# Refining an antibody Fv against a phage protein

The target is a protein from an unclassified Caudoviricetes phage, possibly a single domain of it. The binding site lies across several β-strands, with adjoining loops and part of a helix. All structures and binding outcomes here are computed, and none has been checked by experiment.

Target: MSIKSELREYAQEQYDPVKEKIIDSIRDSIRGGESNTKVYWASWGYDEVVPSFSLIDKVMNEIDLPYEHDFGNESIGVSIDISELYERGE

Starting Fv: VH: QVQLQESGPGLVKPSETLSLTCTVSGGSLSGNSSSWVRQPPGKGLEWIGYIANGRSIYYNPSLKSRLTISVDMSKSQFSLTLSSATAADTAVYYCARADYELRINGFAYWGQGTLVTVSS VL: DIVMTQSPLSLPVTPGEPASISCRSSQSLLDEYGDEKLAWYLQKPGQSPQLLIYLVSKRLSGVPDRFSGSGSGTDFTLKISRVEAEDVGVYYCMQRDFSSATFGQGTRLEIK

Structure prediction before any mutation:
């Protein structure tokens, strides 16, 4: 495996957990009939790596839903508008 | 440095459409939020609406029926139209935006503001 | 529909004295992670508004440390420990959430 291939795998290892958490949260919101999903990573949580805004942007560009960055004193996150997912495929 | 500049006609006739553009330089519309805010002469600030990440648009409910916000990502511009203008729409119009890279979710940057007068 | 209510609406202050401005929201601004997206702005005469404080108490870089913000839930306060002549203007609180923002009606601070 080339160094470039190893670095690609490392990048994917950072990307995939962020995407999974966002998608799981959207699924939960859909089950609850919500029009919005909020996903947070707490900087004080010791079993959770906090993503950069840039990494969140990459994931959200793939998901292609309207979103805004969100953050507090010790948290970073994203607020996602999922209301278009309930529109009939018209 | 991020800079914002409002442009558009300063005079609008009653019943016509008020139209403004904000040009953002030194930063991107994606990955941030940009707002329109207005201030009638001698009065307080009123949020009009915003565009999040260059594509999610939210409106003040009191204006929503007359209001359109749009974006041109290639020109780094976002625009406001307010149909059926009345004298009550006379105000200084500002564009404003956050700075998410610096973790500032308040409106850290403001344009100079442009007065729009709705008058016969 | 969150309403932001400021008091007082007019605040004459002797230079060197402290000032305190109250802002109340019609409902709690506390989110599920314990944060409130409450900001304070100053509009000096003839100028655009400028951000002073965000997230209740975070001072924007370059804002003098005589400005401080505090509060939680529905009650928030901006304090100026020693008012200077350059502090004259109208102060606004603002809440924002994902889909909206709301300003208070403003507090005019002036030197008496």

Numbering runs sequentially along each chain, without an antibody scheme. Antibody residues are marked VH or VL, and unmarked residues belong to the target. At the site's centre, a strand runs from Tyr67 to Gly72, presenting acidic Glu68 and Asp70 alongside His69 and Phe71. Each trial mutates the running best and is compared with it.

## VL CDR1 and the Tyr40 patch

Trial 1 makes VL Tyr33→Gln, replacing a ring that packs on Tyr40. Predicted affinity following this mutation turns out higher, and the variant becomes the running best. Glutamine still packs on Tyr40, while VH Arg103 loses a hydrogen bond to the Ser75 backbone. These contacts do not explain the gain.

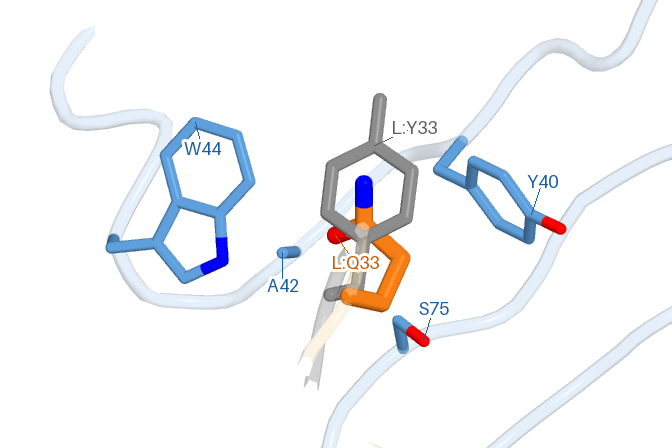
VL Tyr33→Gln near Tyr40 and Trp44, with the old side chain gray, the new one orange and target residues blue. These views use one predicted model apiece and draw its polar contacts as dashes; the text follows the consensus of the predictions, so the two can differ.

Trial 2 combines VH Ser56→Ala, VH Arg103→Lys and VL Asp35→Thr. The serine grazes Pro66, Tyr67 and Asp81, the arginine packs on Phe53 and Phe71, and the aspartate rests on Gly72 and hydrogen-bonds to Asn73. Modelled engagement of the target wanes. The alanine packs on Pro66, but the lysine keeps only Phe71 and the threonine only Gly72. Losing the Asn73 bonds may be costly, though no mutation is tested alone.

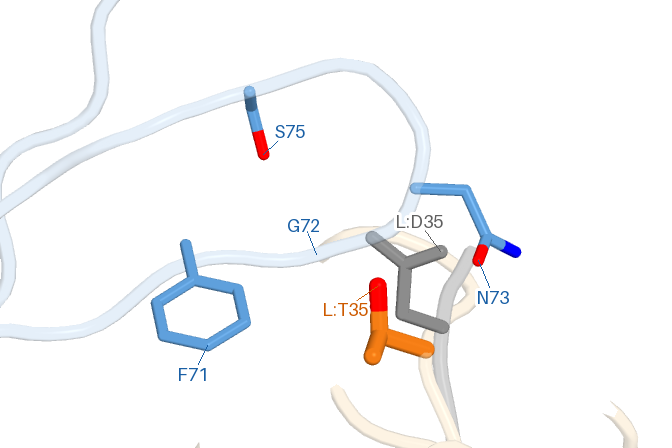
VL Asp35→Thr beside Gly72 and Asn73.

Trial 3 brings VH Gly54→Arg, VH Arg103→Met and VL Gln33→Phe. The glycine has no steady contact, the arginine lies on Phe53 and Phe71, and the glutamine on Tyr40. Judged against the running best, the predicted hold is looser. VH Arg54 finds no lasting partner, the methionine adds Ile76, and the phenylalanine adds Asp70. More packing need not help, and a nonpolar ring may be a poor neighbour for a carboxylate.

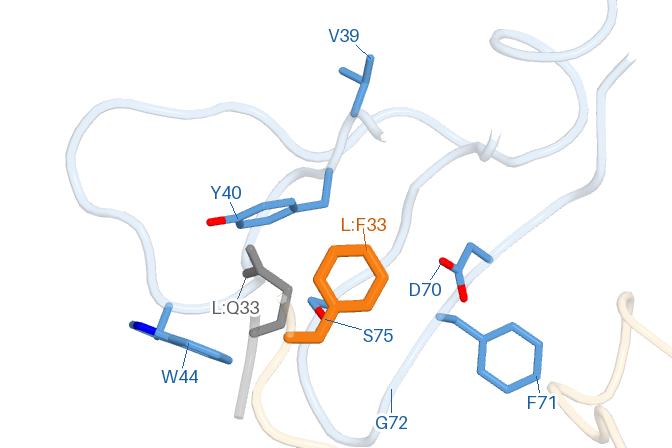
VL Gln33→Phe near Tyr40 and Asp70.

## VL CDR3 and the strand surface

Trial 4 makes VL Ser99→Gly, at a position without steady target contact. Computed affinity comes out higher, and the glycine is carried forward. It only brushes Glu68, but VH Arg55 gains a hydrogen bond to Asn61 and packing on Tyr67, while VL Phe98 reaches Asn36. Removing the side chain may give the loop room or flexibility to settle.

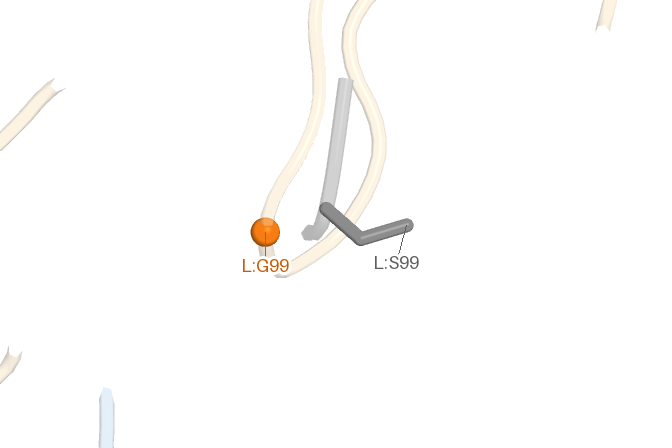
VL Ser99→Gly, with no target residue close enough to be drawn.

Trial 5 tests VH Ser56→Thr, VL Gln33→Ile and VL Phe98→Leu. The serine now hydrogen-bonds to the Tyr67 backbone, the glutamine packs on Tyr40, and the phenylalanine spans Asn36, Tyr67, Glu68 and Ser79 to Asp81. Engagement is predicted to weaken. The isoleucine keeps Tyr40, but the threonine loses the backbone bond and the leucine covers only Glu68 and Ser79. Leucine may be too small for this broad patch, although the other mutations could contribute.

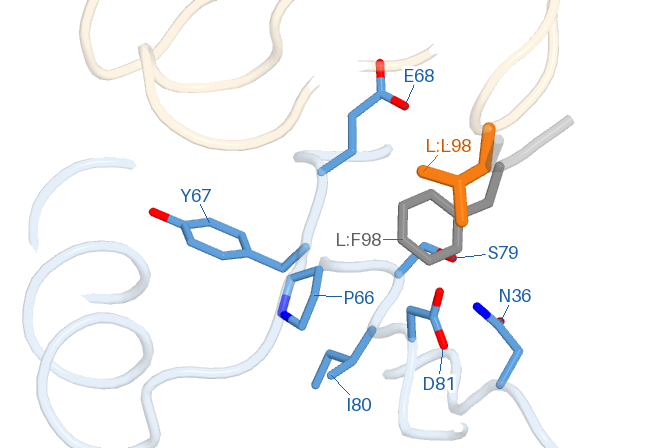
VL Phe98→Leu facing Glu68, Ser79, Ile80 and Asp81.

## Asp70 to Asn73

Trial 6 makes VL Lys37→Met, changing the salt-bridge partner of Asp70. The modelled hold is looser than that of the running best. Methionine only skims Asp70 and Phe71. It resembles lysine in shape but has no charge, so the lost salt bridge is the likely cause.

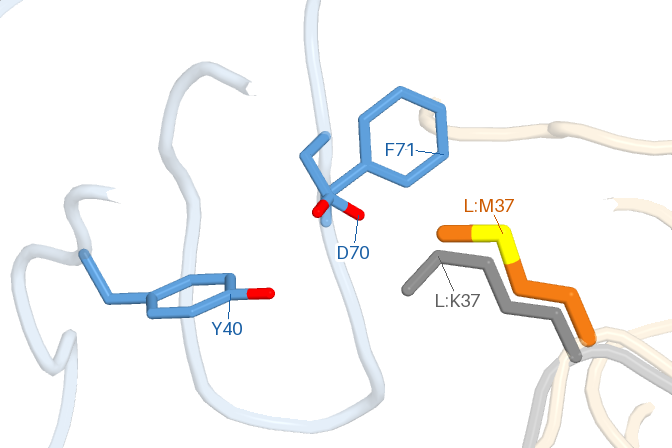
VL Lys37→Met near Tyr40, Asp70 and Phe71.

Trial 7 makes VL Leu55→Ile, where the leucine packs on Gly72. Predicted affinity turns out lower. Isoleucine touches both Phe71 and Gly72, so the contacts offer no explanation. Branching closer to the backbone may fit less comfortably here.

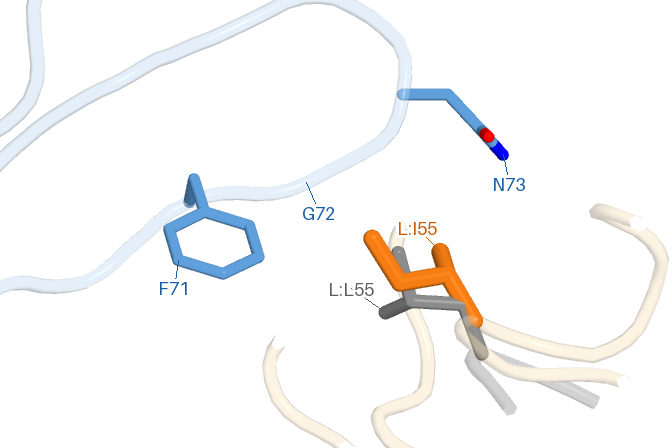
VL Leu55→Ile beside Phe71 and Gly72.

Trial 8 joins VH Tyr58→Asp, VL Asp35→Glu and VL Asp97→Glu. The tyrosine grazes Pro66 and Asp81, VL Asp35 bonds to the backbone and side chain of Asn73, and VL Asp97 forms a salt bridge with Lys38. Computed engagement falls sharply. The pose shifts, VH Asp58 and VL Glu97 lack steady contacts, and VL Glu35 keeps the backbone bond but loses the side-chain one. Glu68 trades VH Tyr50 and VH Ala52 for VH Ser33. A new negative charge near Asp81 may contribute to the disruption.

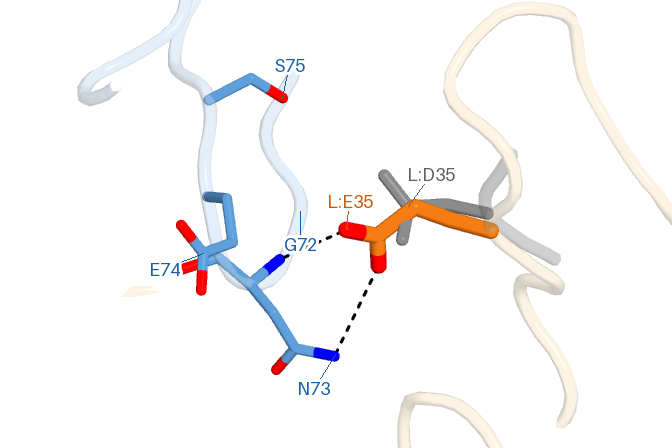
VL Asp35→Glu near Gly72, Asn73 and Glu74.

## Pro66 to Glu68 and their surroundings

Trial 9 makes VL Gly99→His, where the glycine brushes Glu68. Against the running best, the predicted grip loosens. Histidine makes only glancing contact with Asp81, and VH Arg55 leaves Tyr67. Since glycine also outperforms serine, this position seems to prefer having no side chain.

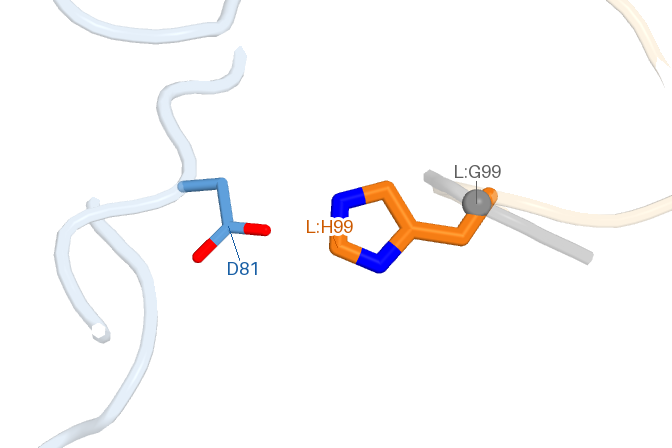
VL Gly99→His near Asp81.

Trial 10 makes VH Asn53→Ile, replacing an amide that packs on Tyr67. Modelled affinity ends up lower. Isoleucine packs on Tyr67 and His69 and forms a backbone hydrogen bond with Tyr67, but VH Arg55 loses both Asn61 and Tyr67. The local gain may come at this neighbour's expense.

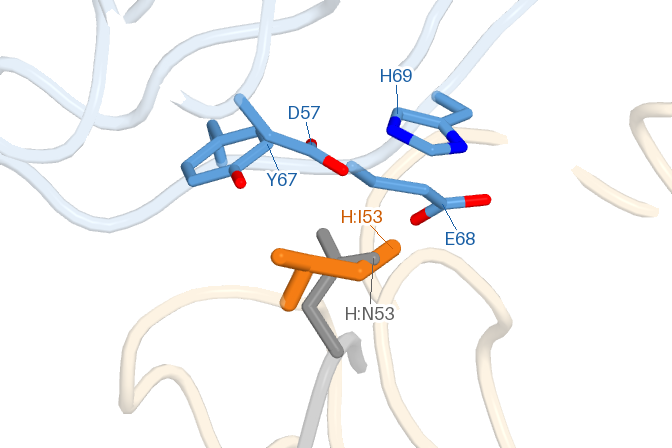
VH Asn53→Ile near Tyr67 and His69.

Trial 11 combines VH Ser33→Thr, VH Tyr58→Met and VH Tyr100→Phe. The serine grazes Glu68, and VH Tyr58 grazes Pro66 and Asp81. VH Tyr100 hydrogen-bonds to Glu68 and packs on it, His69 and Phe71. Predicted engagement persists essentially unchanged, so the running best stays. The phenylalanine keeps the packing, the methionine has no steady contact, and the threonine now bonds to Glu68, perhaps making up for the missing tyrosine hydroxyl.

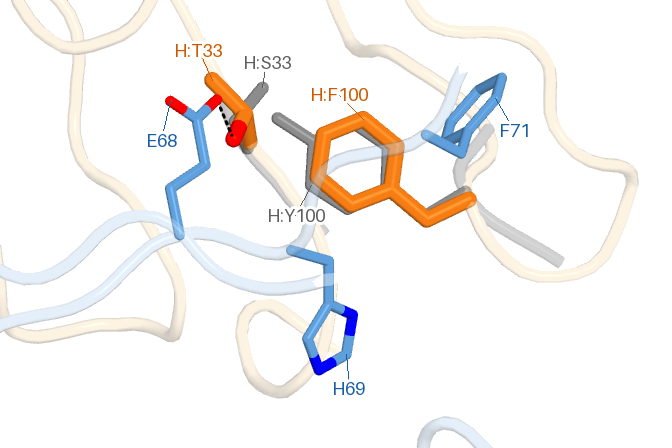
VH Tyr100→Phe and VH Ser33→Thr near Glu68, His69 and Phe71.

Trial 12 tests VH Ser56→Phe, VL Lys58→Asn and VL Asp97→Trp. The serine bonds to the Tyr67 backbone, the lysine brushes Asn73, and the aspartate pairs with Lys38. Judged against the running best, the computed hold is firmer, and all three mutations are kept. The phenylalanine packs on Pro66 and Tyr67, the asparagine hydrogen-bonds to Asn73, and the tryptophan has no steady contact. The new ring packing and amide pairing may outweigh the lost bonds, but credit cannot be divided.

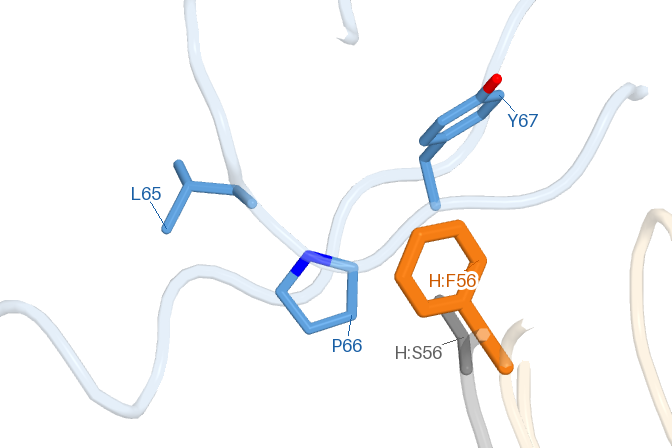
VH Ser56→Phe beside Pro66 and Tyr67.

## VH CDR3, Phe71 and the flanking patches

Trial 13 brings VH Arg103→Gln, VH Gly106→Asp and VL Gln33→Tyr. The arginine packs on Phe71, the glycine has no steady contact, and the glutamine packs on Tyr40. Predicted affinity turns out higher, making this the running best. VH Gln103 covers Phe71 and Ile76, while VH Asp106 finds no steady partner. The restored tyrosine packs on Lys38 and Tyr40 and bonds to the Lys38 backbone. VH Asn105 gains backbone bonds to His69 and Phe71, and VH Tyr58 bonds to Asp81, though VH Tyr100 loses its bond to Glu68. Given trial 1, the value of VL Tyr33 may depend on its surroundings.

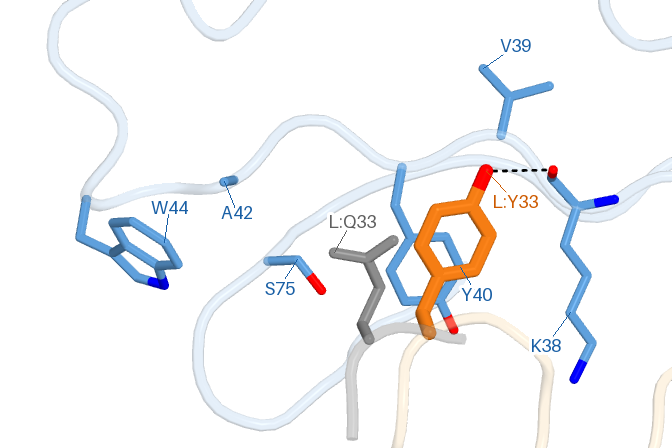
VL Gln33→Tyr near Lys38 and Tyr40.

Trial 14 combines VH Asn53→Ile, VH Tyr100→Thr and VH Asn105→His. VH Asn53 bonds to and packs on Tyr67, VH Tyr100 packs on His69 and Phe71, and VH Asn105 bonds to their backbone. Modelled engagement drops steeply. The variant cannot be placed reliably on the target, so its contacts are unknown. Removing a ring and two amides along the central strand may take away too much support at once.

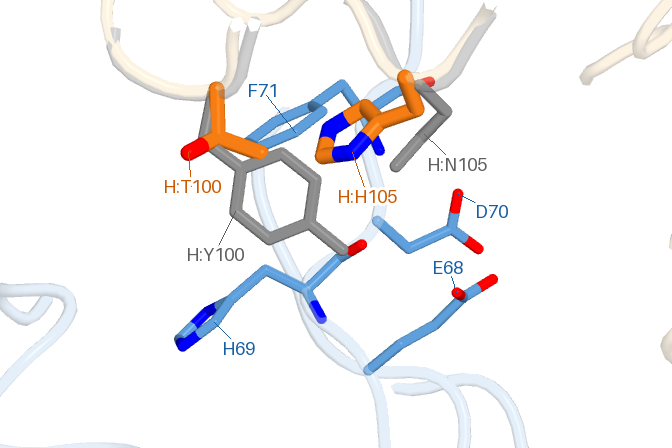
VH Asn105→His and VH Tyr100→Thr near His69 and Phe71, with the variant laid onto the earlier design's pose.

Trial 15 tests VH Gly31→Ser, VH Phe56→Ser and VL Arg96→Lys. The glycine has no steady contact, the phenylalanine covers Pro66 and Tyr67, and the arginine forms a salt bridge with Glu68. The predicted hold is looser than the running best's. VH Ser31 grazes Phe53, VH Ser56 touches Pro66 and bonds to the Tyr67 backbone, and the lysine keeps the bridge. VH Tyr58 and VL Lys37 lose hydrogen bonds. The result fits a preference for the ring at VH position 56 without proving it.

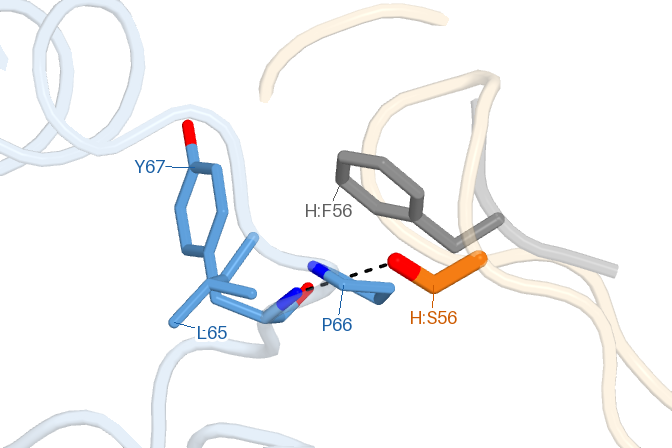
VH Phe56→Ser beside Pro66 and Tyr67.

Trial 16 makes VH Tyr100→His, changing the ring on His69 and Phe71. Computed affinity is about the same, and tyrosine stays. Histidine preserves that packing, although VH Tyr50 loses Glu68 and VH Asn105 loses its Phe71 backbone bond. A flat ring may be the main requirement here.

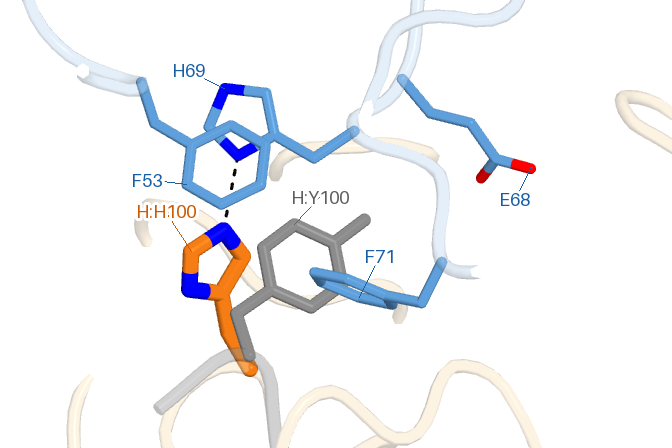
VH Tyr100→His near His69 and Phe71.

Trial 17 makes VH Gln103→Arg, where the glutamine packs on Phe71 and Ile76. Predicted engagement holds roughly steady, and glutamine stays. Arginine covers the same residues, suggesting that charge matters little here and that the gain in trial 13 owes more to the other mutations.

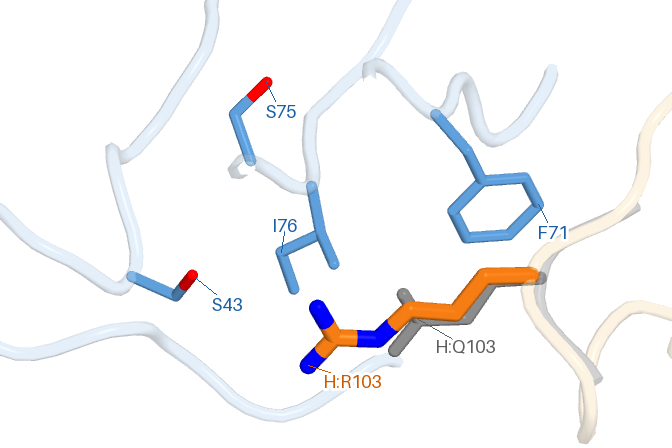
VH Gln103→Arg near Phe71 and Ile76.

## The assembled interface

The best design overall comes from trial 13 and is predicted to bind far better than the starting Fv, with a confidently modelled interface. It carries VH Ser56→Phe, VH Arg103→Gln, VH Gly106→Asp, VL Lys58→Asn, VL Asp97→Trp and VL Ser99→Gly. VL position 33 is tyrosine again.

Best design: VH: QVQLQESGPGLVKPSETLSLTCTVSGGSLSGNSSSWVRQPPGKGLEWIGYIANGRFIYYNPSLKSRLTISVDMSKSQFSLTLSSATAADTAVYYCARADYELQINDFAYWGQGTLVTVSS VL: DIVMTQSPLSLPVTPGEPASISCRSSQSLLDEYGDEKLAWYLQKPGQSPQLLIYLVSNRLSGVPDRFSGSGSGTDFTLKISRVEAEDVGVYYCMQRWFGSATFGQGTRLEIK

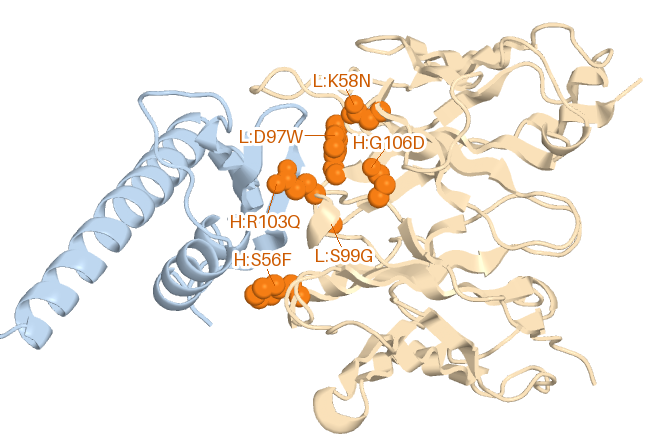
The whole final complex, with the target pale blue, the binder pale orange and side chains that differ from the start as orange spheres.

## What this target wants

The predictions favor positive charges opposite the central strand's acids: VL Lys37 for Asp70 and VL Arg96 for Glu68. They favor rings on the broad patches, with VL Phe98 over Glu68 and Ser79 to Asp81, VH Phe56 on Pro66 and Tyr67, and tyrosine or histidine at VH position 100 against His69 and Phe71. Glutamine and arginine serve about equally at VH position 103.

Short polar side chains supply hydrogen bonds in the preferred model: VH Asn53 to Tyr67, VH Asn105 to the strand backbone, and VL Asp35 and VL Asn58 to Asn73. Several of these preferences rest on grouped mutations and are correspondingly tentative.

The clearest warnings come from single mutations. The predictions disfavor removing the charge of VL Lys37, placing isoleucine at VH position 53 or VL position 55, and replacing VL Gly99 with serine or histidine. Added contacts alone are a poor guide, since several variants gain them and are still predicted to bind less well.